A phenylalanine sits on a surface helix of the target, with other aromatic side chains beside it and acidic and polar ones around them. This is the binding site, on calcium/calmodulin-dependent protein kinase type II alpha chain from Apocrita, and the binder is a helical miniprotein of 69 residues.

Target sequence: MPIVLFSLINNLSTIPARRQEIIKMTEQLIESINTGDFEAYTKICDPHLTAFEPEALGNLVEGMDFHKFYFDNVLGKNCKAVNTTILNPHVHLLGEDAACIAYVRLTQYMDKQGVAHTHQSEESRVWHKRDNKWQNVHFHRSAVTGPSPFTYNHK

Starting binder: MSIEQIDRMKEQFFAFARRSNDRQMILAIARLAYGEVERFAQETDDPADRARAEEIMREVERERRRALQ

Computed backbone of the complex, before any changes:
């Protein structure tokens, strides 16, 4: 019991281990999205989750209603074979019970014609631990779909 | 999607729009619903299904306007 348990306890309390835990939670959340598993999604999210999503047209989404509609009617209805990659995640530990993660998300999918596509989005998510369980309490998702004003100003 | 799934999605939007006070959320969900019905109408080879989908698009738009009064 002594050496193995001591190592596990130390690994759970280290900064790299705590950051890896947040990455793992984020991967689990994204997997629930990729598989259309709304029940898993709601277990990982705070019931009063807030979000900015491109599909909400700049309005703050609150609660589960928007996400349920999206899972029921939009996710997976027009494409298959979803694979998601998290690029360059950065985790900010905010004390012991909160964290913010930021990353680029690449989603690879096949359309109905069998053509492969890749979508890029940028995400940040705020995680809060309550009753020893991490829940996503807020996120902001954007998508790179056009050039910025700075880019055009170089021309 | 099938036309039956499209009709169920319409009813889900109606149920949301009738119970919600969030005008911007109603607009956002209406646009999702409209877009899915429009895609179905463009892709289907069945003229009856296309005609029904186009009717559903009008129903969604009418409900959006009613809920945003």
């Amino acid at each position: 019991m002594p050496i193995v348990l001591f190592s596990l306890i130390n690994n759970l309390s280290t900064i790299p281990a705590r950051r890896q835990e947040i990455i793992k939670m984020t991967e689990q959340l994204i997997e629930s999205i990729n598989t259309g598993d709304f029940e898993a999604y709601t277990k990982i999210c705070d019931p009063h989750l807030t979000a900015f999503e491109p599909e909400a047209l700049g309005n703050l989404v609150e609660g589960m209603d928007f996400h349920k509609f999206y899972f029921d009617n939009v996710l997976g209805k027009n494409c298959k074979a979803v694979n998601t990659t998290i690029l360059n995640p950065h985790v900010h530990l905010l004390g012991e019970d909160a964290a913010c993660i930021a990353y680029v998300r690449l989603t690879q999918y096949m359309d109905k014609q069998g053509v492969a596509h890749t979508h890029q989005s940028e995400e940040s998510r705020v995680w809060h631990k309550r009753d020893n369980k991490w829940q996503n309490v807020h996120f902001h998702r954007s998508a790179v779909t056009g050039p910025s004003p700075f880019t055009y100003n170089h021309k | 999607m099938s036309i039956e799934q499209i009709d169920r999605m319409k009813e889900q939007f109606f149920a949301f729009a009738r119970r919600s006070n969030d005008r911007q959320m109603i607009l956002a969900i209406a646009r999702l619903a409209y877009g899915e019905v429009e895609r179905f109408a463009q892709e289907t080879d069945d003229p009856a299904d296309r005609a029904r989908a186009e009717e559903i698009m009008r129903e969604v738009e009418r409900e959006r306007r009613r809920a945003l009064q």

All structures and outcomes here are model predictions, and experiments might show something different. Each variant is compared with the baseline, the best design so far, and mutations are always in the binder.

The binder's L32, on helix 2, nestles among target E55, F66, F69, Y70 and V74. What does L32->D do?

Prediction: The variant is far inferior by the score. D32 hydrogen-bonds to Y70 and rests against it, but gives up the other partners, while binder Q12, F13 and A33 lose their packing on F69. One hydrogen bond probably cannot pay for placing a charge in a greasy pocket.

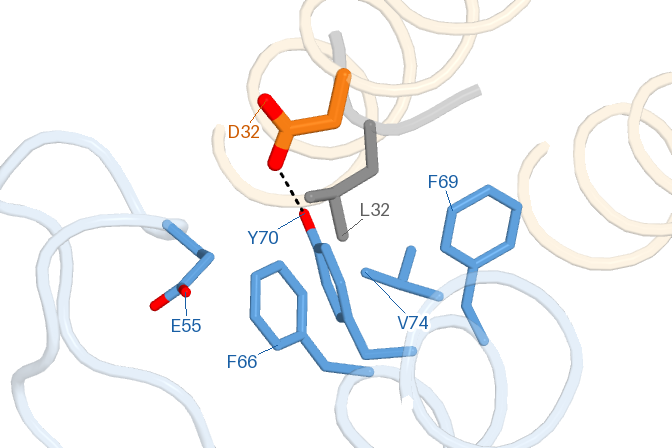
L32->D (old side chain gray, new orange) is shown with target E55, F66, F69, Y70 and V74 (blue). Dashes in these pictures mark polar contacts in a single prediction; the discussion ignores those that don't recur across predictions.

Further along helix 2, E36 touches target V74 and hydrogen-bonds to N78, while R52 on helix 3 makes no lasting contact. How does E36->Q + R52->Q fare?

Prediction: It outperforms the baseline in silico and replaces it. Q36 keeps both contacts and adds a hydrogen bond to the backbone of target N73, perhaps because an amide can donate where a carboxylate only accepts. Q52 stays off the target, though its share of the gain is untested.

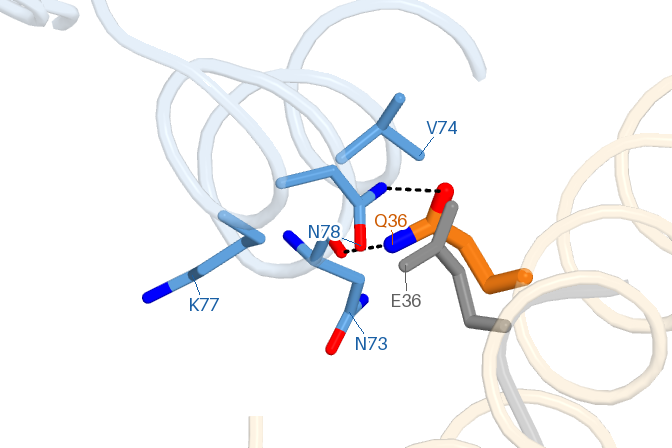
E36->Q is shown with target N73, V74, K77 and N78.

F13, on binder helix 1, leans on target F69, and E43 on helix 2 forms a salt bridge with target K112. What follows from F13->Y + E43->Q?

Prediction: The pair is computed to be highly unfavorable, and the binder can no longer be placed reliably. The added hydroxyl or the removed charge could be responsible.

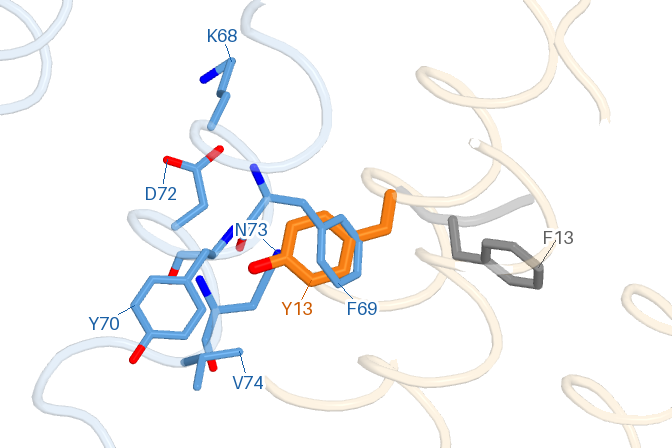
F13->Y, overlaid on the earlier pose, is shown with target K68, F69, Y70 and D72 to V74.

L32->F + Q52->R puts a ring in the pocket formed by target F66, F69, Y70 and V74, and restores the arginine away from the interface. How does it compare?

Prediction: The variant is expected to bind much more weakly. F32 reaches the same residues as leucine, but binder M1 leaves target K77, and Q12 loses F69 and D72. The larger ring may push helix 1 out of place, although the change at 52 cannot be excluded.

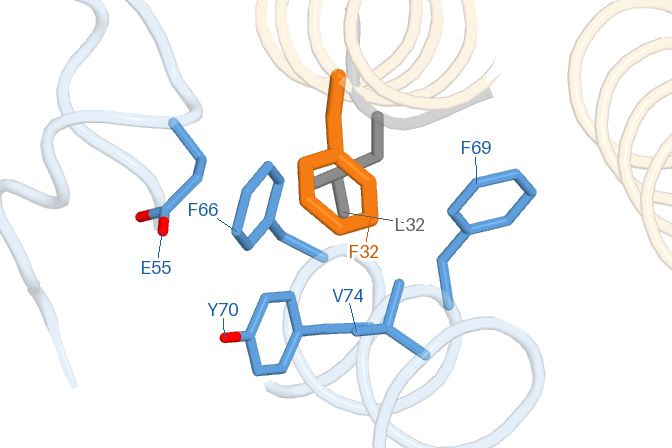
L32->F is shown with target E55, F66, F69, Y70 and V74.

What if the binder's contact with target F69 and its salt bridge to K112 are altered by F13->Y + E43->W?

Prediction: This underperforms badly in silico. Y13 still meets F69, W43 finds no stable partner, and binder L27 slips off target N59. Both tyrosine variants also remove the E43 charge, so the two explanations remain entangled.

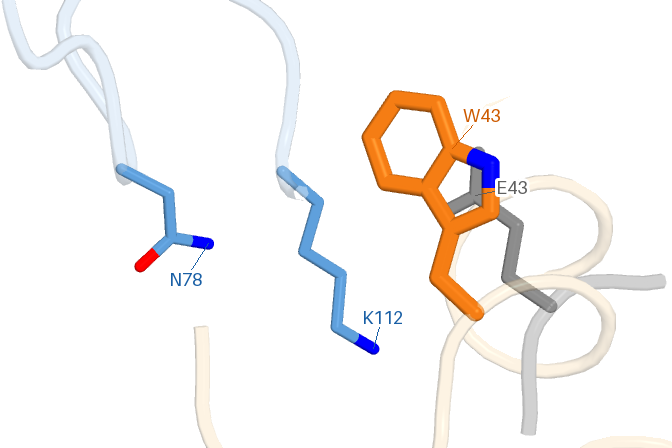
E43->W is shown with target N78 and K112.

On helix 2, M25 lies against target V61, E62 and F66, and little A33 touches F69. What comes of M25->R + A33->Y?

Prediction: It is far inferior by the score, with no dependable arrangement of the complex. Tyrosine may be too bulky for the space beside F69, but the arginine's effect is not separated.

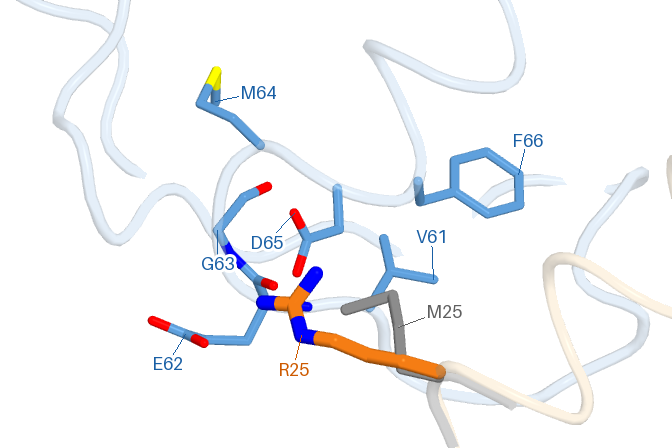
M25->R, overlaid on the earlier pose, is shown with target V61 through F66.

The binder's F16, on helix 1, rests on target D65, and R39, on helix 2, on N78. Does F16->L + R39->K matter?

Prediction: The variant is about level with the baseline, which stays. Both new side chains keep the old partners. Binder Q24 gains a hydrogen bond to the backbone of target L60, while M25 trades V61 and E62 for D65. Neither the ring at 16 nor arginine at 39 appears essential.

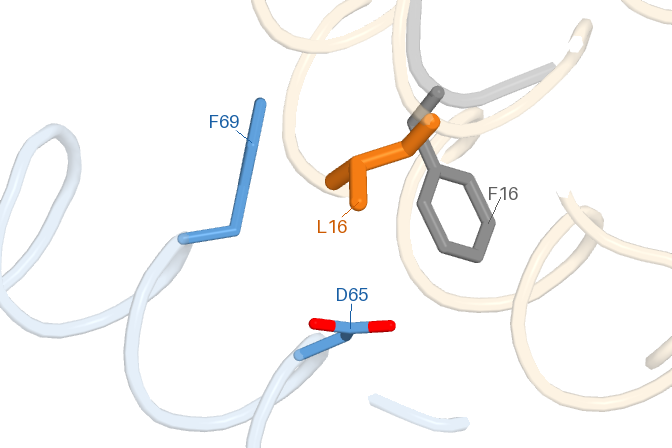
F16->L is shown with target D65 and F69.

I29, in the middle of binder helix 2, spans target D65, F66 and F69. What is the effect of I29->A?

Prediction: The mutation is computed to be strongly unfavorable. A29 reaches only F69, and the surroundings shift, with binder M9 leaving F69 and Q12 losing its hydrogen bond to D72. A lone methyl group probably leaves a hollow in the interface.

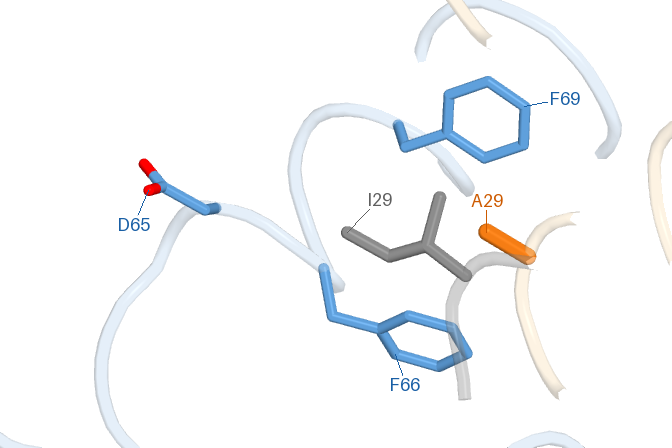
I29->A is shown with target D65, F66 and F69.

And what about I29->T, which offers the same three target residues a branched, partly polar side chain?

Prediction: Binding is modelled as weaker, though the drop is smaller than with alanine. T29 also touches only F69. Threonine likely fills a little more of the space, but lacks the reach and greasiness of isoleucine.

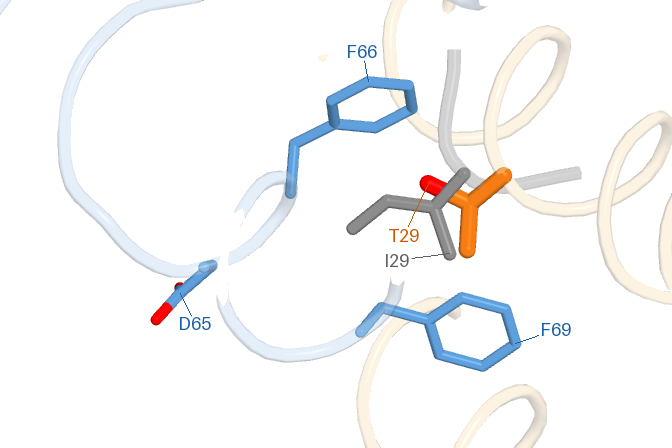
I29->T is shown with target D65, F66 and F69.

Q24, early in binder helix 2, only grazes target N59 and L60. How does Q24->E + I29->M do, changing both this edge and the contact with D65, F66 and F69?

Prediction: It underperforms in silico. M29 retains all three partners, and E24 settles on N59 as binder L27 leaves it. The contacts offer little explanation; flexible methionine may fit less snugly, or the new charge may cost something.

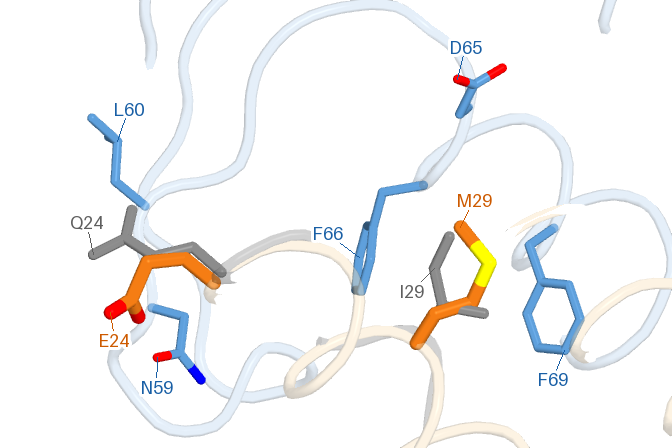
Q24->E + I29->M is shown with target N59, L60, D65, F66 and F69.

R31, on helix 2, lies against L57 in a target loop. What happens with R31->H?

Prediction: The variant is superior by the score and becomes the baseline. H31 keeps L57 and also touches target E55, while binder R19 regains the salt bridge to D65 that it had at the start. A compact ring may sit better against this loop than a long, mobile side chain.

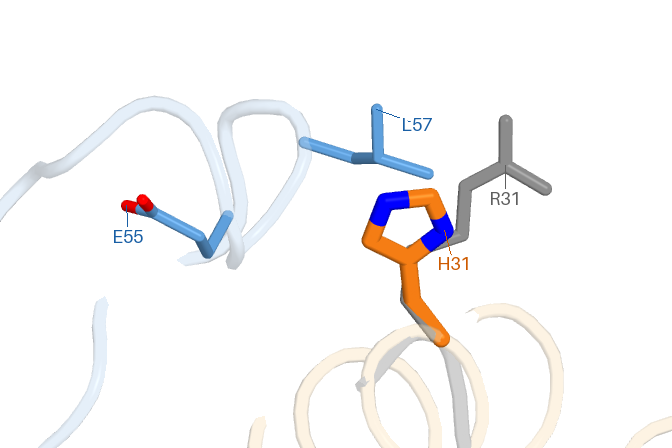
R31->H is shown with target E55 and L57.

Binder I29 and A33 both touch target F69, and I29 also covers D65 and F66. Where does I29->T + A33->G lead?

Prediction: It is computed to be very unfavorable, and the binder's position becomes uncertain. Threonine alone was already costly, and glycine plausibly adds to that by removing a methyl group and loosening the helix.

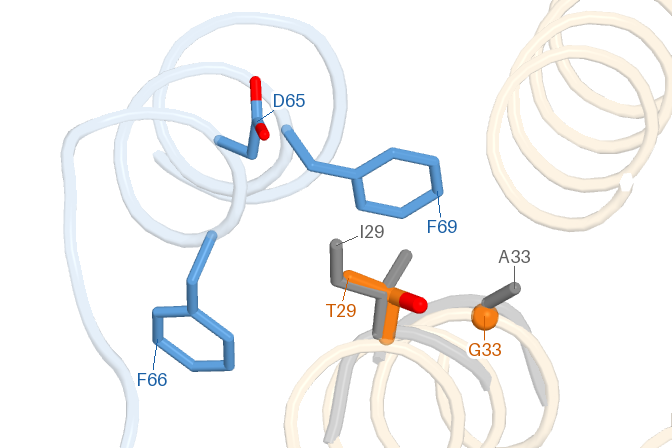
I29->T + A33->G, overlaid on the earlier pose, is shown with target D65, F66 and F69.

Binder F16 rests on target D65, and M25 on V61, E62 and F66. How does the site respond to F16->I + M25->K?

Prediction: The variant is expected to bind more tightly and is carried forward. I16 keeps D65, and K25 exchanges methionine's packing for salt bridges to both E62 and D65. This comes despite binder D22 nearing the like charge of E62 and Q36 losing its hydrogen bond to N78. Charge pairing is the likely benefit, though isoleucine may contribute. It also hints that tyrosine was the trouble in M25->R + A33->Y.

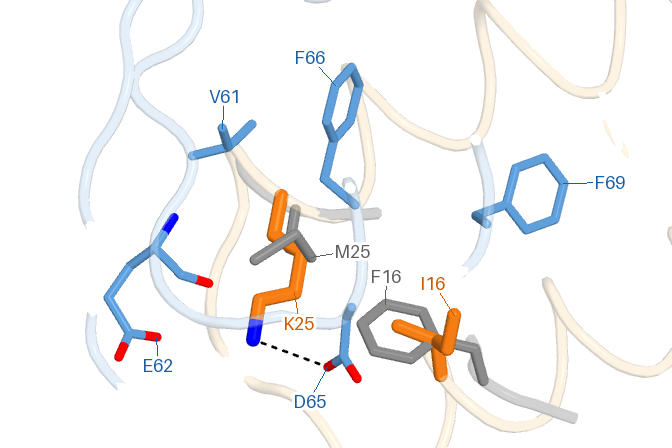
F16->I + M25->K is shown with target V61, E62, D65, F66 and F69.

In this baseline, L32 sits among target F66, F69, Y70 and V74, and R39 both touches and hydrogen-bonds to N78. What does L32->D + R39->V bring?

Prediction: It underperforms by a wide margin in silico, and no trustworthy complex emerges. Aspartate at 32 was very damaging on its own, so this says little about valine at 39.

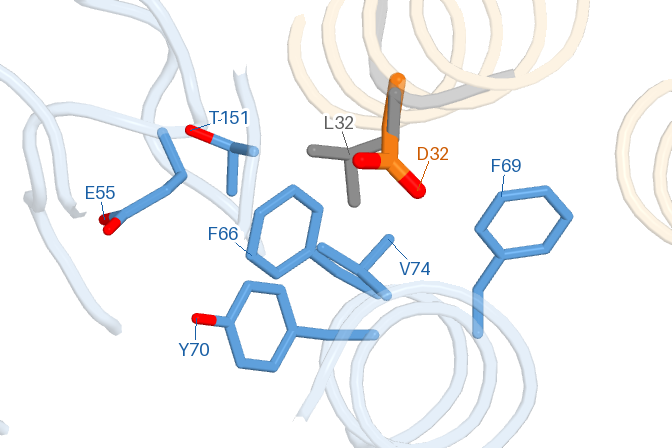
L32->D, overlaid on the earlier pose, is shown with target E55, F66, F69, Y70, V74 and T151.

Binder Q24 now lies against target N59 and L60. What does Q24->E do by itself?

Prediction: The score hardly moves, and the baseline keeps glutamine. E24 holds both contacts and adds a hydrogen bond to the backbone of L60, to no evident gain. This suggests that methionine caused the loss in Q24->E + I29->M, although the baseline has since changed.

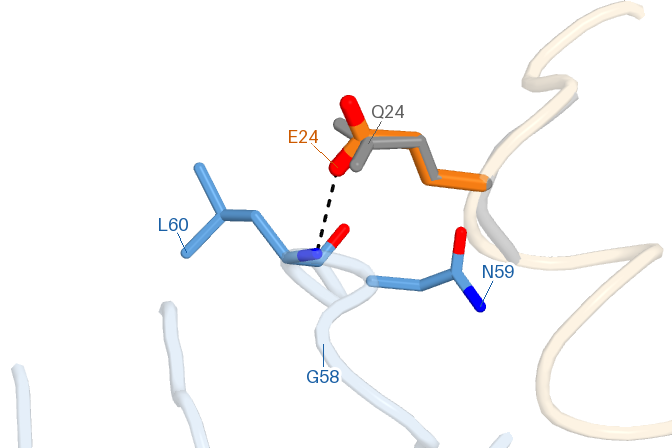
Q24->E is shown with target G58, N59 and L60.

On helix 1, M9 contacts target F69 and N73, and I16 contacts D65. How does M9->F + I16->L turn out?

Prediction: The variant is far inferior by the score, and how it would sit on the target is unclear. Leucine at 16 was tolerated in an earlier variant, so suspicion falls on F9, whose rigid ring may crowd target F69.

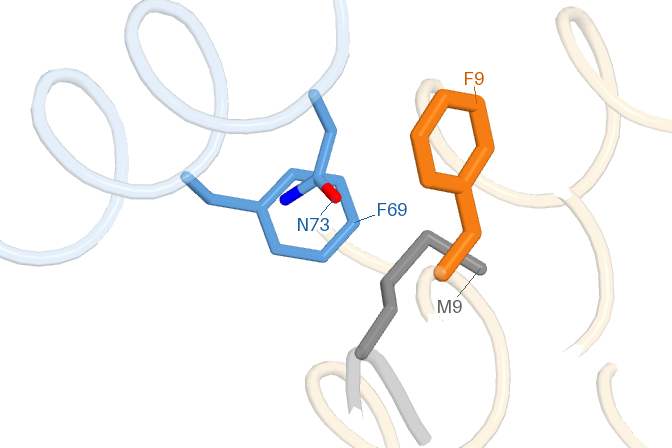
M9->F is shown with target F69 and N73.

E38, on binder helix 2, just brushes target N153. Does E38->D make a difference?

Prediction: The mutation is computed to be roughly neutral and is not kept. The shorter D38 has no regular partner on the target, so the original contact probably contributed little.

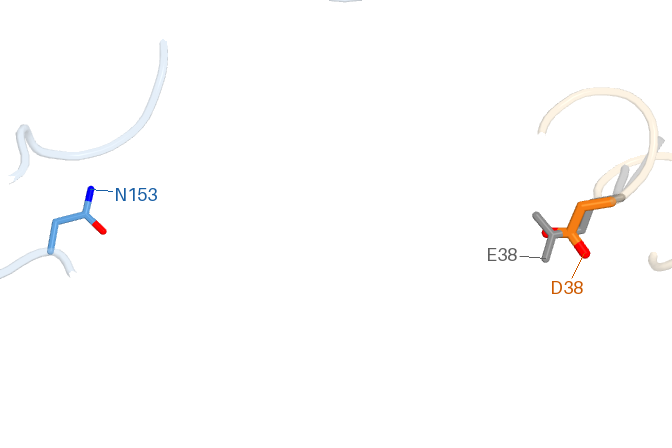
E38->D is shown with target N153.

The best design overall carries F16->I + M25->K + R31->H + E36->Q + R52->Q. It is far superior to the starting binder by the score, and its interface is predicted with confidence.

Final binder: MSIEQIDRMKEQFFAIARRSNDRQKILAIAHLAYGQVERFAQETDDPADRAQAEEIMREVERERRRALQ

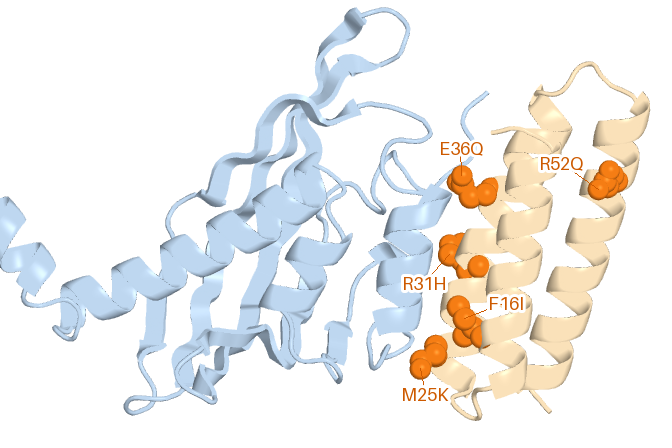
The final complex has the target in pale blue, the binder in pale orange and side chains that differ from the start as orange spheres.

For this target, the predictions favor a closely fitted nonpolar center over F66, F69, Y70 and V74. The binder supplies it with leucine at 32 and isoleucine at 29, supported by M9, F13 and a small alanine at 33. They disfavor a charge at 32 and a shorter side chain at 29. Larger rings at 9, 32 or 33, tyrosine at 13, methionine at 29, glycine at 33 and removing the charge of E43 also look risky, though each was tried only alongside another mutation.

Around that center, the predictions favor matching the target's polar groups: K25 and R19 facing the acidic E62 and D65, Q12 and Q36 hydrogen-bonding near N73, histidine at 31 against L57, and a long basic side chain at 39 beside N78. A medium-sized nonpolar residue appears sufficient at 16, and the edge positions 24 and 38 seem indifferent to the conservative changes tried.